# Mutating a minibinder against a Streptomycetaceae ATP-binding protein

The target is an ATP-binding protein from Streptomycetaceae, or possibly one domain of it.

Target sequence: MTVEPAGGPPGTGEELLLRRRFAGVDIPRLRVLVESCAALSGLPEARRGDFVVAMDAVAGNVVQHAGGAGLLVLARTAEELRCRVTDRGPGFTEDVIPDLAPGLNGACRGRGLWLTRLITDRLAVTRGPDGTTVTFAMTLR

Starting binder sequence: MMEEFNKKEKEFARKLVRLMKEKGVKTEKELVKIFKENYFDMVEYLDVPQVFRIFPYLLEYFEKNN

The two are predicted to dock like this:
Amino acid sequence: MTVEPAGGPPGTGEELLLRRRFAGVDIPRLRVLVESCAALSGLPEARRGDFVVAMDAVAGNVVQHAGGAGLLVLARTAEELRCRVTDRGPGFTEDVIPDLAPGLNGACRGRGLWLTRLITDRLAVTRGPDGTTVTFAMTLR
Amino acid sequence: MMEEFNKKEKEFARKLVRLMKEKGVKTEKELVKIFKENYFDMVEYLDVPQVFRIFPYLLEYFEKNN
């Protein structure tokens, strides 16, 4: 019964492009949707590919390590295309998500995040009561 | 390690290591380029977790040889 908001949030300059709950079976469809949004945002083919690889890496971690389901939000400002992936691991979210180690020498779960940081322009991990959110972005020059 | 890979995982892992050898990969960026260029071929046959099991194998080869 939840109605998703139309358009982006007011006052931020951020436009909502896609909001989808997903499980592993949904990832190929998300790939198509995210690639399409990236194309409409003006990313050239190579950068669109990188963005989709990053989406797969981050969403794949959720499927493999955080209860199998997550929420993907794709949004855009004048300056960047942003993807946020939120998961709700069991119990407190901090307990199921390893810290990103300093640098790129993380545990097995961290290799996808390492790759994402390397192939995108920005990566952030935030932990909260609703779960852990990984944000990655590309500039829209 | 590779003994736990299915046939397709082994084929892609061997292909990517071969490409790393042929191109003389010296940097993490060069390794990532090879992985990225073959990524969408891999996901035709493997799910995402399987593809990302191959990546650590490439990193181990890279670290051993650099």
């Amino acid at each position: 019964m939840t109605v998703e908001p139309a358009g982006g949030p007011p006052g931020t300059g951020e436009e909502l492009l896609l909001r989808r709950r997903f499980a592993g079976v949904d990832i190929p469809r998300l790939r198509v949707l995210v690639e399409s949004c990236a194309a409409l945002s003006g990313l050239p083919e190579a950068r669109r590919g990188d963005f989709v690889v990053a989406m797969d890496a981050v969403a794949g971690n959720v499927v493999q390590h955080a209860g199998g389901a997550g929420l993907l939000v794709l949004a855009r400002t004048a300056e960047e295309l942003r993807c946020r992936v939120t998961d709700r691991g069991p119990g407190f979210t901090e307990d199921v998500i390893p810290d990103l180690a300093p640098g790129l020498n993380g545990a097995c779960r961290g290799r996808g995040l390492w790759l994402t940081r390397l192939i995108t322009d920005r990566l952030a991990v935030t932990r909260g009561p609703d779960g852990t959110t990984v944000t990655f972005a590309m500039t829209l020059r | 390690m590779m003994e736990e890979f299915n046939k397709k995982e082994k084929e892609f892992a061997r292909k990517l290591v071969r490409l790393m050898k042929e191109k003389g990969v010296k940097t993490e960026k060069e390794l990532v380029k090879i992985f990225k260029e073959n990524y969408f071929d891999m996901v035709e046959y493997l799910d995402v977790p399987q593809v990302f099991r191959i990546f650590p194998y490439l990193l181990e080869y890279f670290e051993k040889n650099n």

Every structure and binding change described here comes from a computational prediction, and none has been measured.

## Round 1: F to S at position 40, P to N at position 49

Changing the binder's F40 to S and P49 to N is predicted to diminish binding. F40, on the binder's second helix, rests against target R31, G49, V52 and V53, while serine makes no lasting contact. On the third helix, P49 packs against target Q64, whereas asparagine only grazes that area. Either loss could matter, and the parent sequence stays as it is.

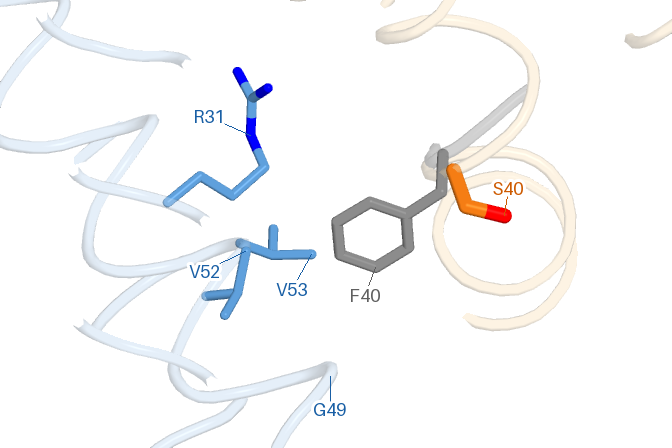
F to S at position 40, with the old side chain in gray, the new one in orange, and target R31, G49, V52 and V53 in blue. Dashes in these pictures mark polar contacts in a single prediction; the discussion ignores those that don't recur across predictions.

## Round 2: E to Q at position 28, K to N at position 36

Predicted binding is weaker with Q at 28 and N at 36. Binder K36 forms a salt bridge with target D50 and touches I119. The shorter, neutral asparagine offers only a hydrogen bond to D50. Meanwhile, Q28 meets target W114 more lightly than E28 does. The lost charge pair is a plausible cause, though the two effects cannot be separated. Neither mutation is kept.

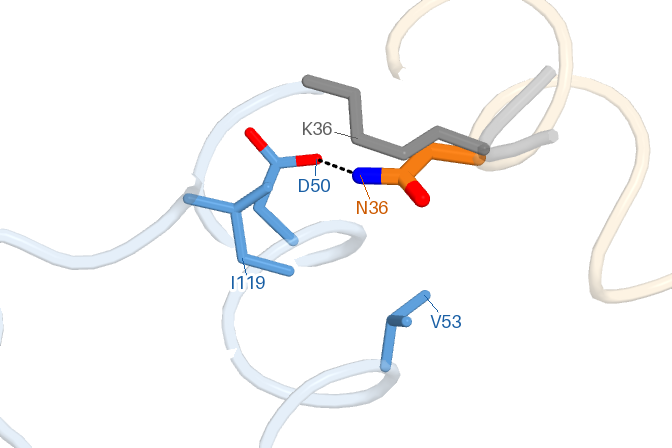
K to N at position 36, beside target D50, V53 and I119.

## Round 3: V to T at position 48

Replacing V48 with T is predicted to be very harmful. Both residues sit against target D56, so the contacts alone do not explain the drop. Threonine has nearly valine's shape but trades a methyl for a hydroxyl, which may be costly to shield from water here. Valine stays.

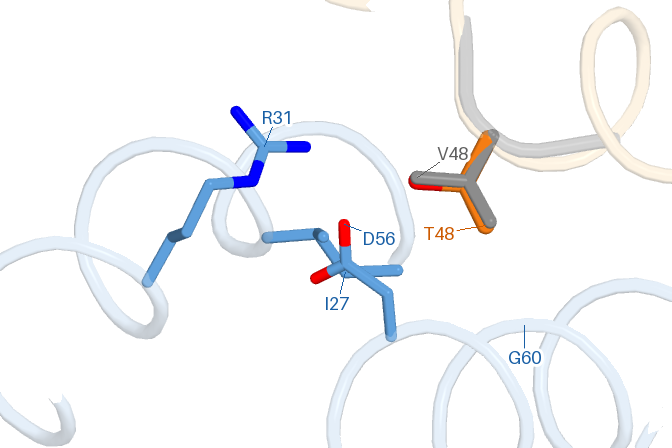
V to T at position 48, with target I27, R31, D56 and G60.

## Round 4: L to F at position 59

Swapping L59 for F is predicted to boost binding. Leucine, on the third helix, contacts target R111 and W114. Phenylalanine keeps W114 and reaches target P102, while binder F55 picks up R111. A broad aromatic ring probably fits the proline and tryptophan surfaces better than a branched chain does. F59 joins the parent sequence.

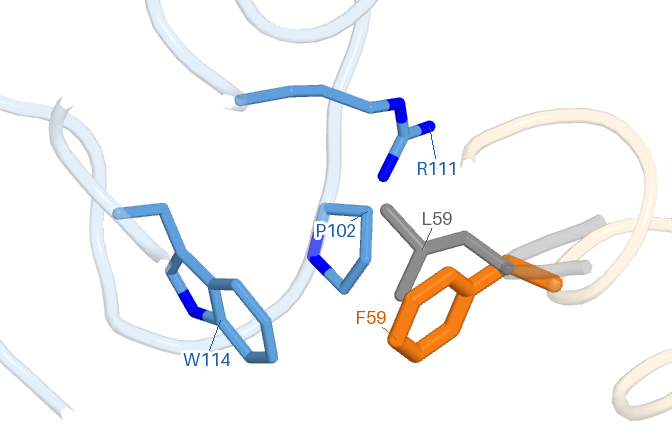
L to F at position 59, near target P102, R111 and W114.

## Round 5: E to D at position 28

Shortening E28 to D leaves predicted binding essentially unchanged. In the new parent sequence, E28 only brushes target P102 and W114. Aspartate carries the same charge and settles more firmly against both, but closer contact brings no evident benefit. The mutation is not adopted.

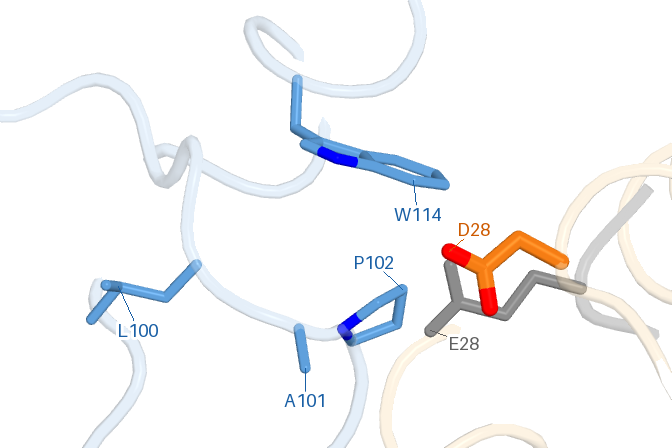
E to D at position 28, alongside target L100, A101, P102 and W114.

## Round 6: F to H at position 52

With H in place of F52, predicted binding is much weaker. The phenylalanine covers target A57, G112 and L115, and histidine retains only A57. A smaller, more polar ring seems a poor match for this nonpolar patch, and F52 remains.

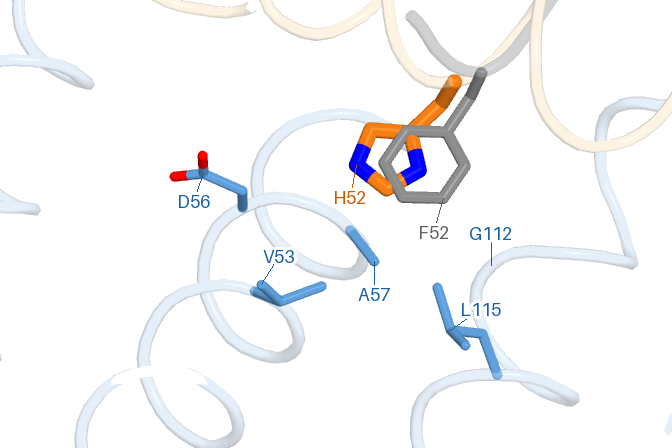
F to H at position 52, among target V53, D56, A57, G112 and L115.

## Round 7: V to P at position 48, F to W at position 52

Together, P at 48 and W at 52 are predicted to diminish binding sharply. Yet P48 still touches target D56, and W52 adds target V53 to the phenylalanine's partners. Proline may disturb the third helix, or tryptophan may be too bulky, but the contacts do not settle the matter. Both are discarded.

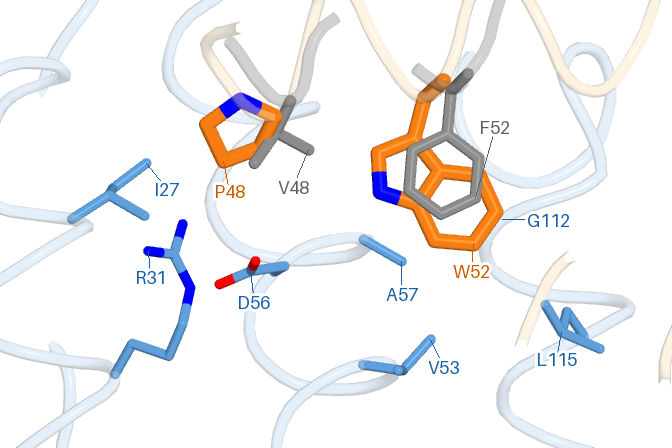
V to P at position 48 and F to W at position 52, with target residues including V53, D56, A57 and L115.

## Round 8: Y to L at position 39

Predicted binding is greatly reduced when Y39 becomes L. The tyrosine lies against target V53 and D56 and hydrogen-bonds to the latter. With leucine, the binder cannot be placed reliably, so its contacts are unknown. Leucine lacks both the ring and the hydroxyl, suggesting that one or both help anchor the binder. Y39 is retained.

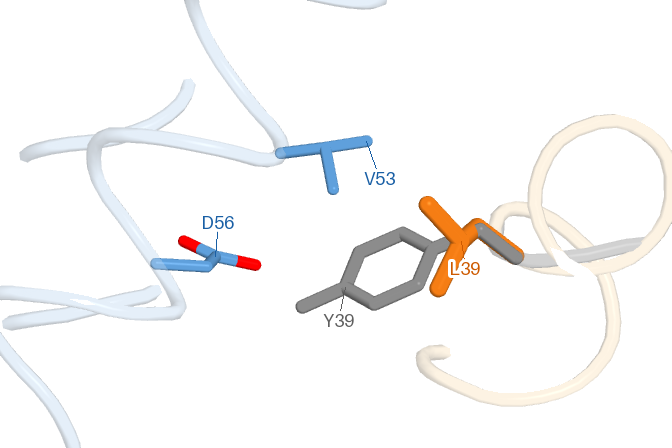
Y to L at position 39, with the variant overlaid on the parent's pose beside target V53 and D56.

## Round 9: V to R at position 48

Mutating V48 to R makes predicted binding far weaker. Arginine gains a salt bridge to target D56 and touches G60, but it also brings its positive charge near target R31. The binder shifts, making some new contacts while losing others, including that of its V43 with target R31. Repulsion and bulk may outweigh the new charge pair, and valine again stays.

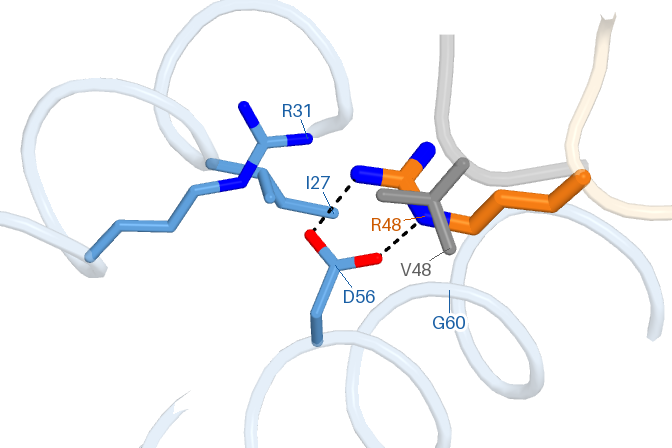
V to R at position 48, near target I27, R31, D56 and G60.

## Round 10: Y to A at position 39, F to K at position 40

Introducing A at 39 and K at 40 is predicted to be highly damaging. The two original rings cover target R31, G49, V52, V53 and D56, and without them no dependable binding arrangement emerges. Losing so much packing, along with the tyrosine's hydrogen bond, is a likely explanation. The pair is dropped.

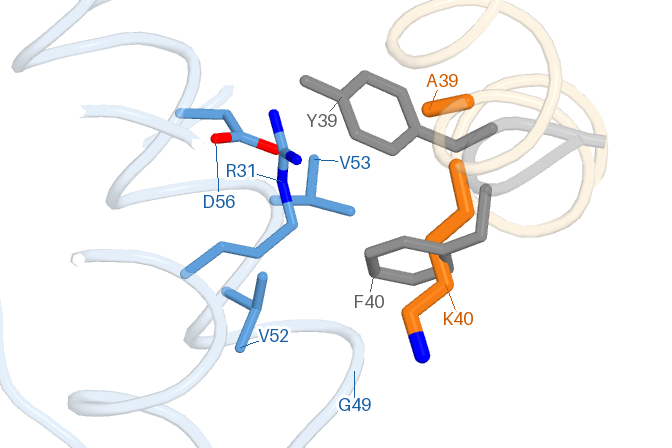
Y to A at position 39 and F to K at position 40, with target R31, G49, V52, V53 and D56.

## Round 11: P to Y at position 56

Exchanging the binder's P56 for Y is predicted to be harmless, with no clear gain. Proline has no consistent target partner in the current parent sequence. Tyrosine reaches target C108 and R111 and hydrogen-bonds to the C108 backbone, but these interactions may merely replace those with water. The parent sequence is unchanged.

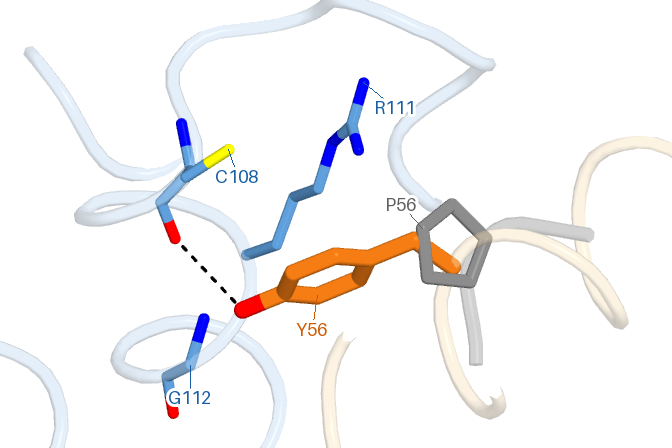
P to Y at position 56, next to target C108, R111 and G112.

## Round 12: F to W at position 55, P to M at position 56

Predicted binding is reduced with W at 55 and M at 56. Binder F55 contacts target R111, W114 and L115. Tryptophan keeps the last two, and methionine takes over R111. Since the same target residues remain covered, the contacts give no clear reason for the decline. Neither mutation goes forward.

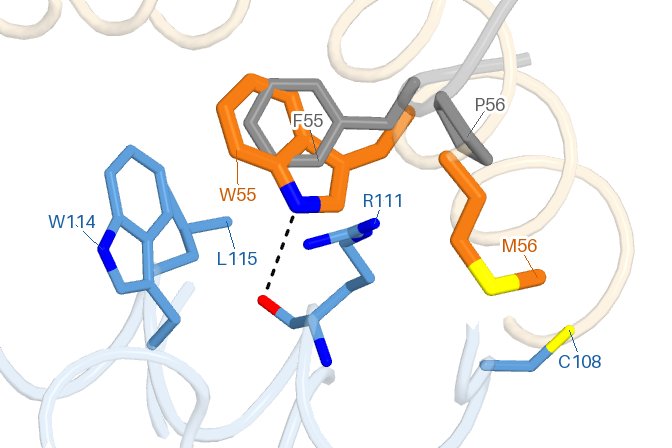
F to W at position 55 and P to M at position 56, with target C108, R111, W114 and L115.

## Round 13: V to D at position 43, F to L at position 59

Changing V43 to D while returning F59 to L is predicted to weaken binding severely. In the parent sequence, V43 touches target R31, and F59 meets target P102 and W114. The variant's placement is too uncertain to read contacts from. The starting binder docks with L59, which casts suspicion on the aspartate, but that mutation is not tested alone. Both are set aside.

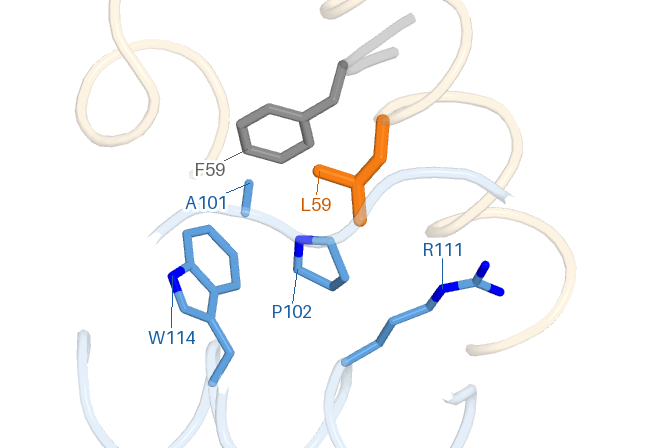
F to L at position 59, with target A101, P102, R111 and W114.

## Round 14: E to L at position 28, F to W at position 40

The combination of L at 28 and W at 40 greatly diminishes predicted binding. L28 rests on target A101, where glutamate skims P102 and W114. W40 keeps target R31 and V52 but loses G49 and V53, and binder F55 parts from target R111. The larger ring may fit poorly, although leucine could share the blame. The parent sequence stands.

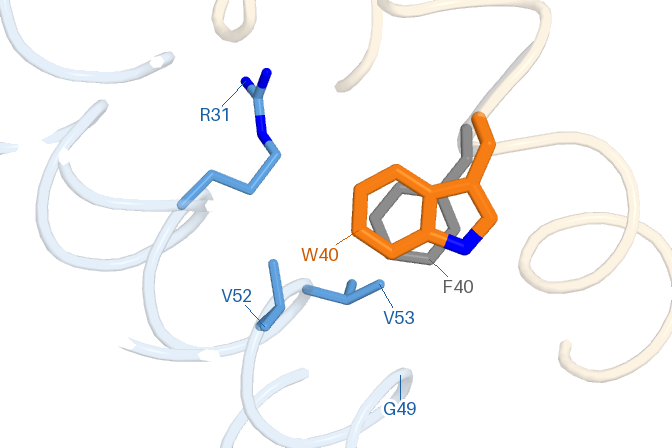
F to W at position 40, beside target R31, G49, V52 and V53.

## Round 15: F to M at position 59

Substituting M for F59 is predicted to be harmful. The ring's contacts with target P102 and W114 disappear, and flexible methionine finds no stable replacement. Together with the leucine comparison, this suggests that a flat aromatic face matters more here than hydrophobicity alone. F59 is kept.

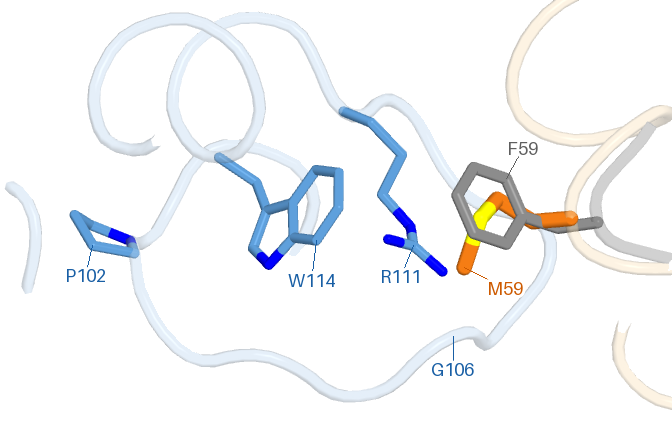
F to M at position 59, near target P102, G106, R111 and W114.

## Round 16: F to S at position 40

On its own, S in place of F40 leaves predicted binding much weaker. Serine gives up target R31, G49, V52 and V53, and packing is also lost between binder K36 and target D50, and between binder F55 and target R111. With no accompanying mutation, this round points to F40 itself, which probably helps seat the wider interface. It stays in place.

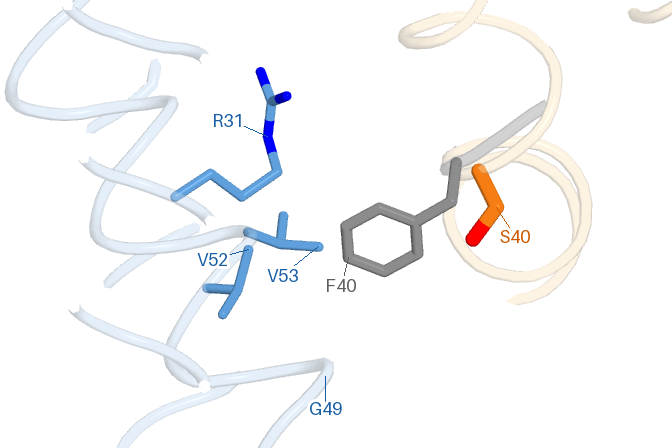
F to S at position 40, shown with target R31, G49, V52 and V53.

## Round 17: E to P at position 28, P to D at position 56

Predicted binding is improved with P at 28 and D at 56. P28 sits against target W114, which glutamate only grazes. The binder's new D56 forms a salt bridge with target R111, where proline has no regular partner. Binder K29 also gains contact with target L118, as does binder F59 with target R111. The charge pair, the closer packing or both could be responsible, and both mutations enter the parent sequence.

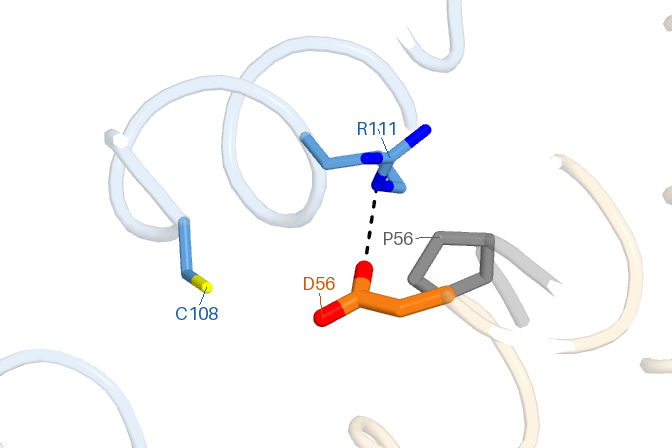
P to D at position 56, beside target C108 and R111.

## Round 18: D to E at position 41

Lengthening D41 to E has little effect on predicted binding. Neither side chain makes sustained contact with the target, which probably explains why this conservative swap passes unnoticed. The parent sequence keeps D41.

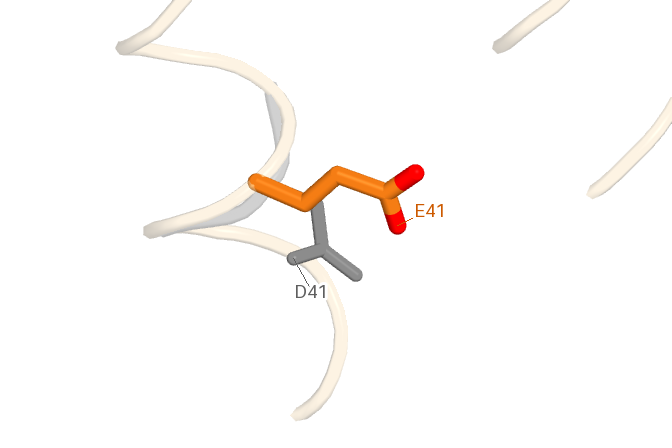
D to E at position 41, with no target residue near enough to show.

## The resulting binder

The best design comes from round 17 and carries E to P at position 28, P to D at position 56, and L to F at position 59. Its predicted binding is far stronger than the starting binder's, and its interface is modelled with confidence.

Final sequence: MMEEFNKKEKEFARKLVRLMKEKGVKTPKELVKIFKENYFDMVEYLDVPQVFRIFDYLFEYFEKNN

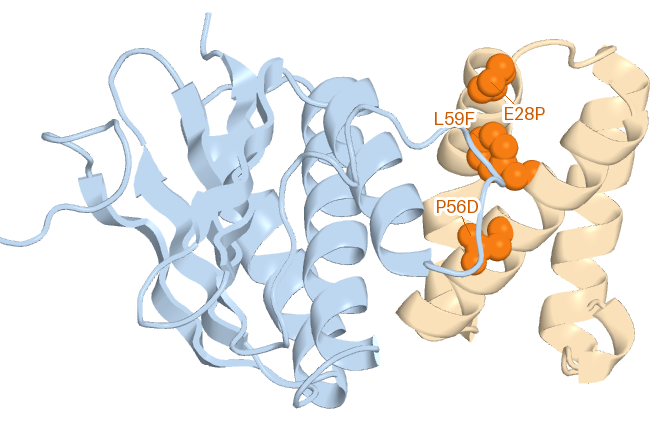
The final complex, with the target in pale blue, the binder in pale orange, and side chains that differ from the start as orange spheres.

## What this target wants from a binder

The predictions favor an aromatic core spread over two binder helices. On the second helix, Y39 hydrogen-bonds to target D56, and F40 covers target G49, V52 and V53. On the third, F52 meets target A57 and L115, F55 meets R111 and L115, and F59 lies against P102, R111 and W114. Binder V32 and F35 add nonpolar contacts around target L115, though neither is varied. At position 48, small, nonpolar valine fares much better than threonine or arginine.

Around that core, the favored design pairs opposite charges: binder K36 with target D50, and binder D56 with target R111. It also sets P28 against target W114. Support for these three choices comes from double mutations, so their individual worth is uncertain.

The predictions argue against removing the rings at 39, 40 and 59, or adding polarity at 48 and 52. Extra bulk looks risky too, since every variant with tryptophan at 40, 52 or 55 fares worse, although each carries a second mutation. New hydrogen bonds and salt bridges do not guarantee a gain, and they appear most useful when the existing packing is preserved.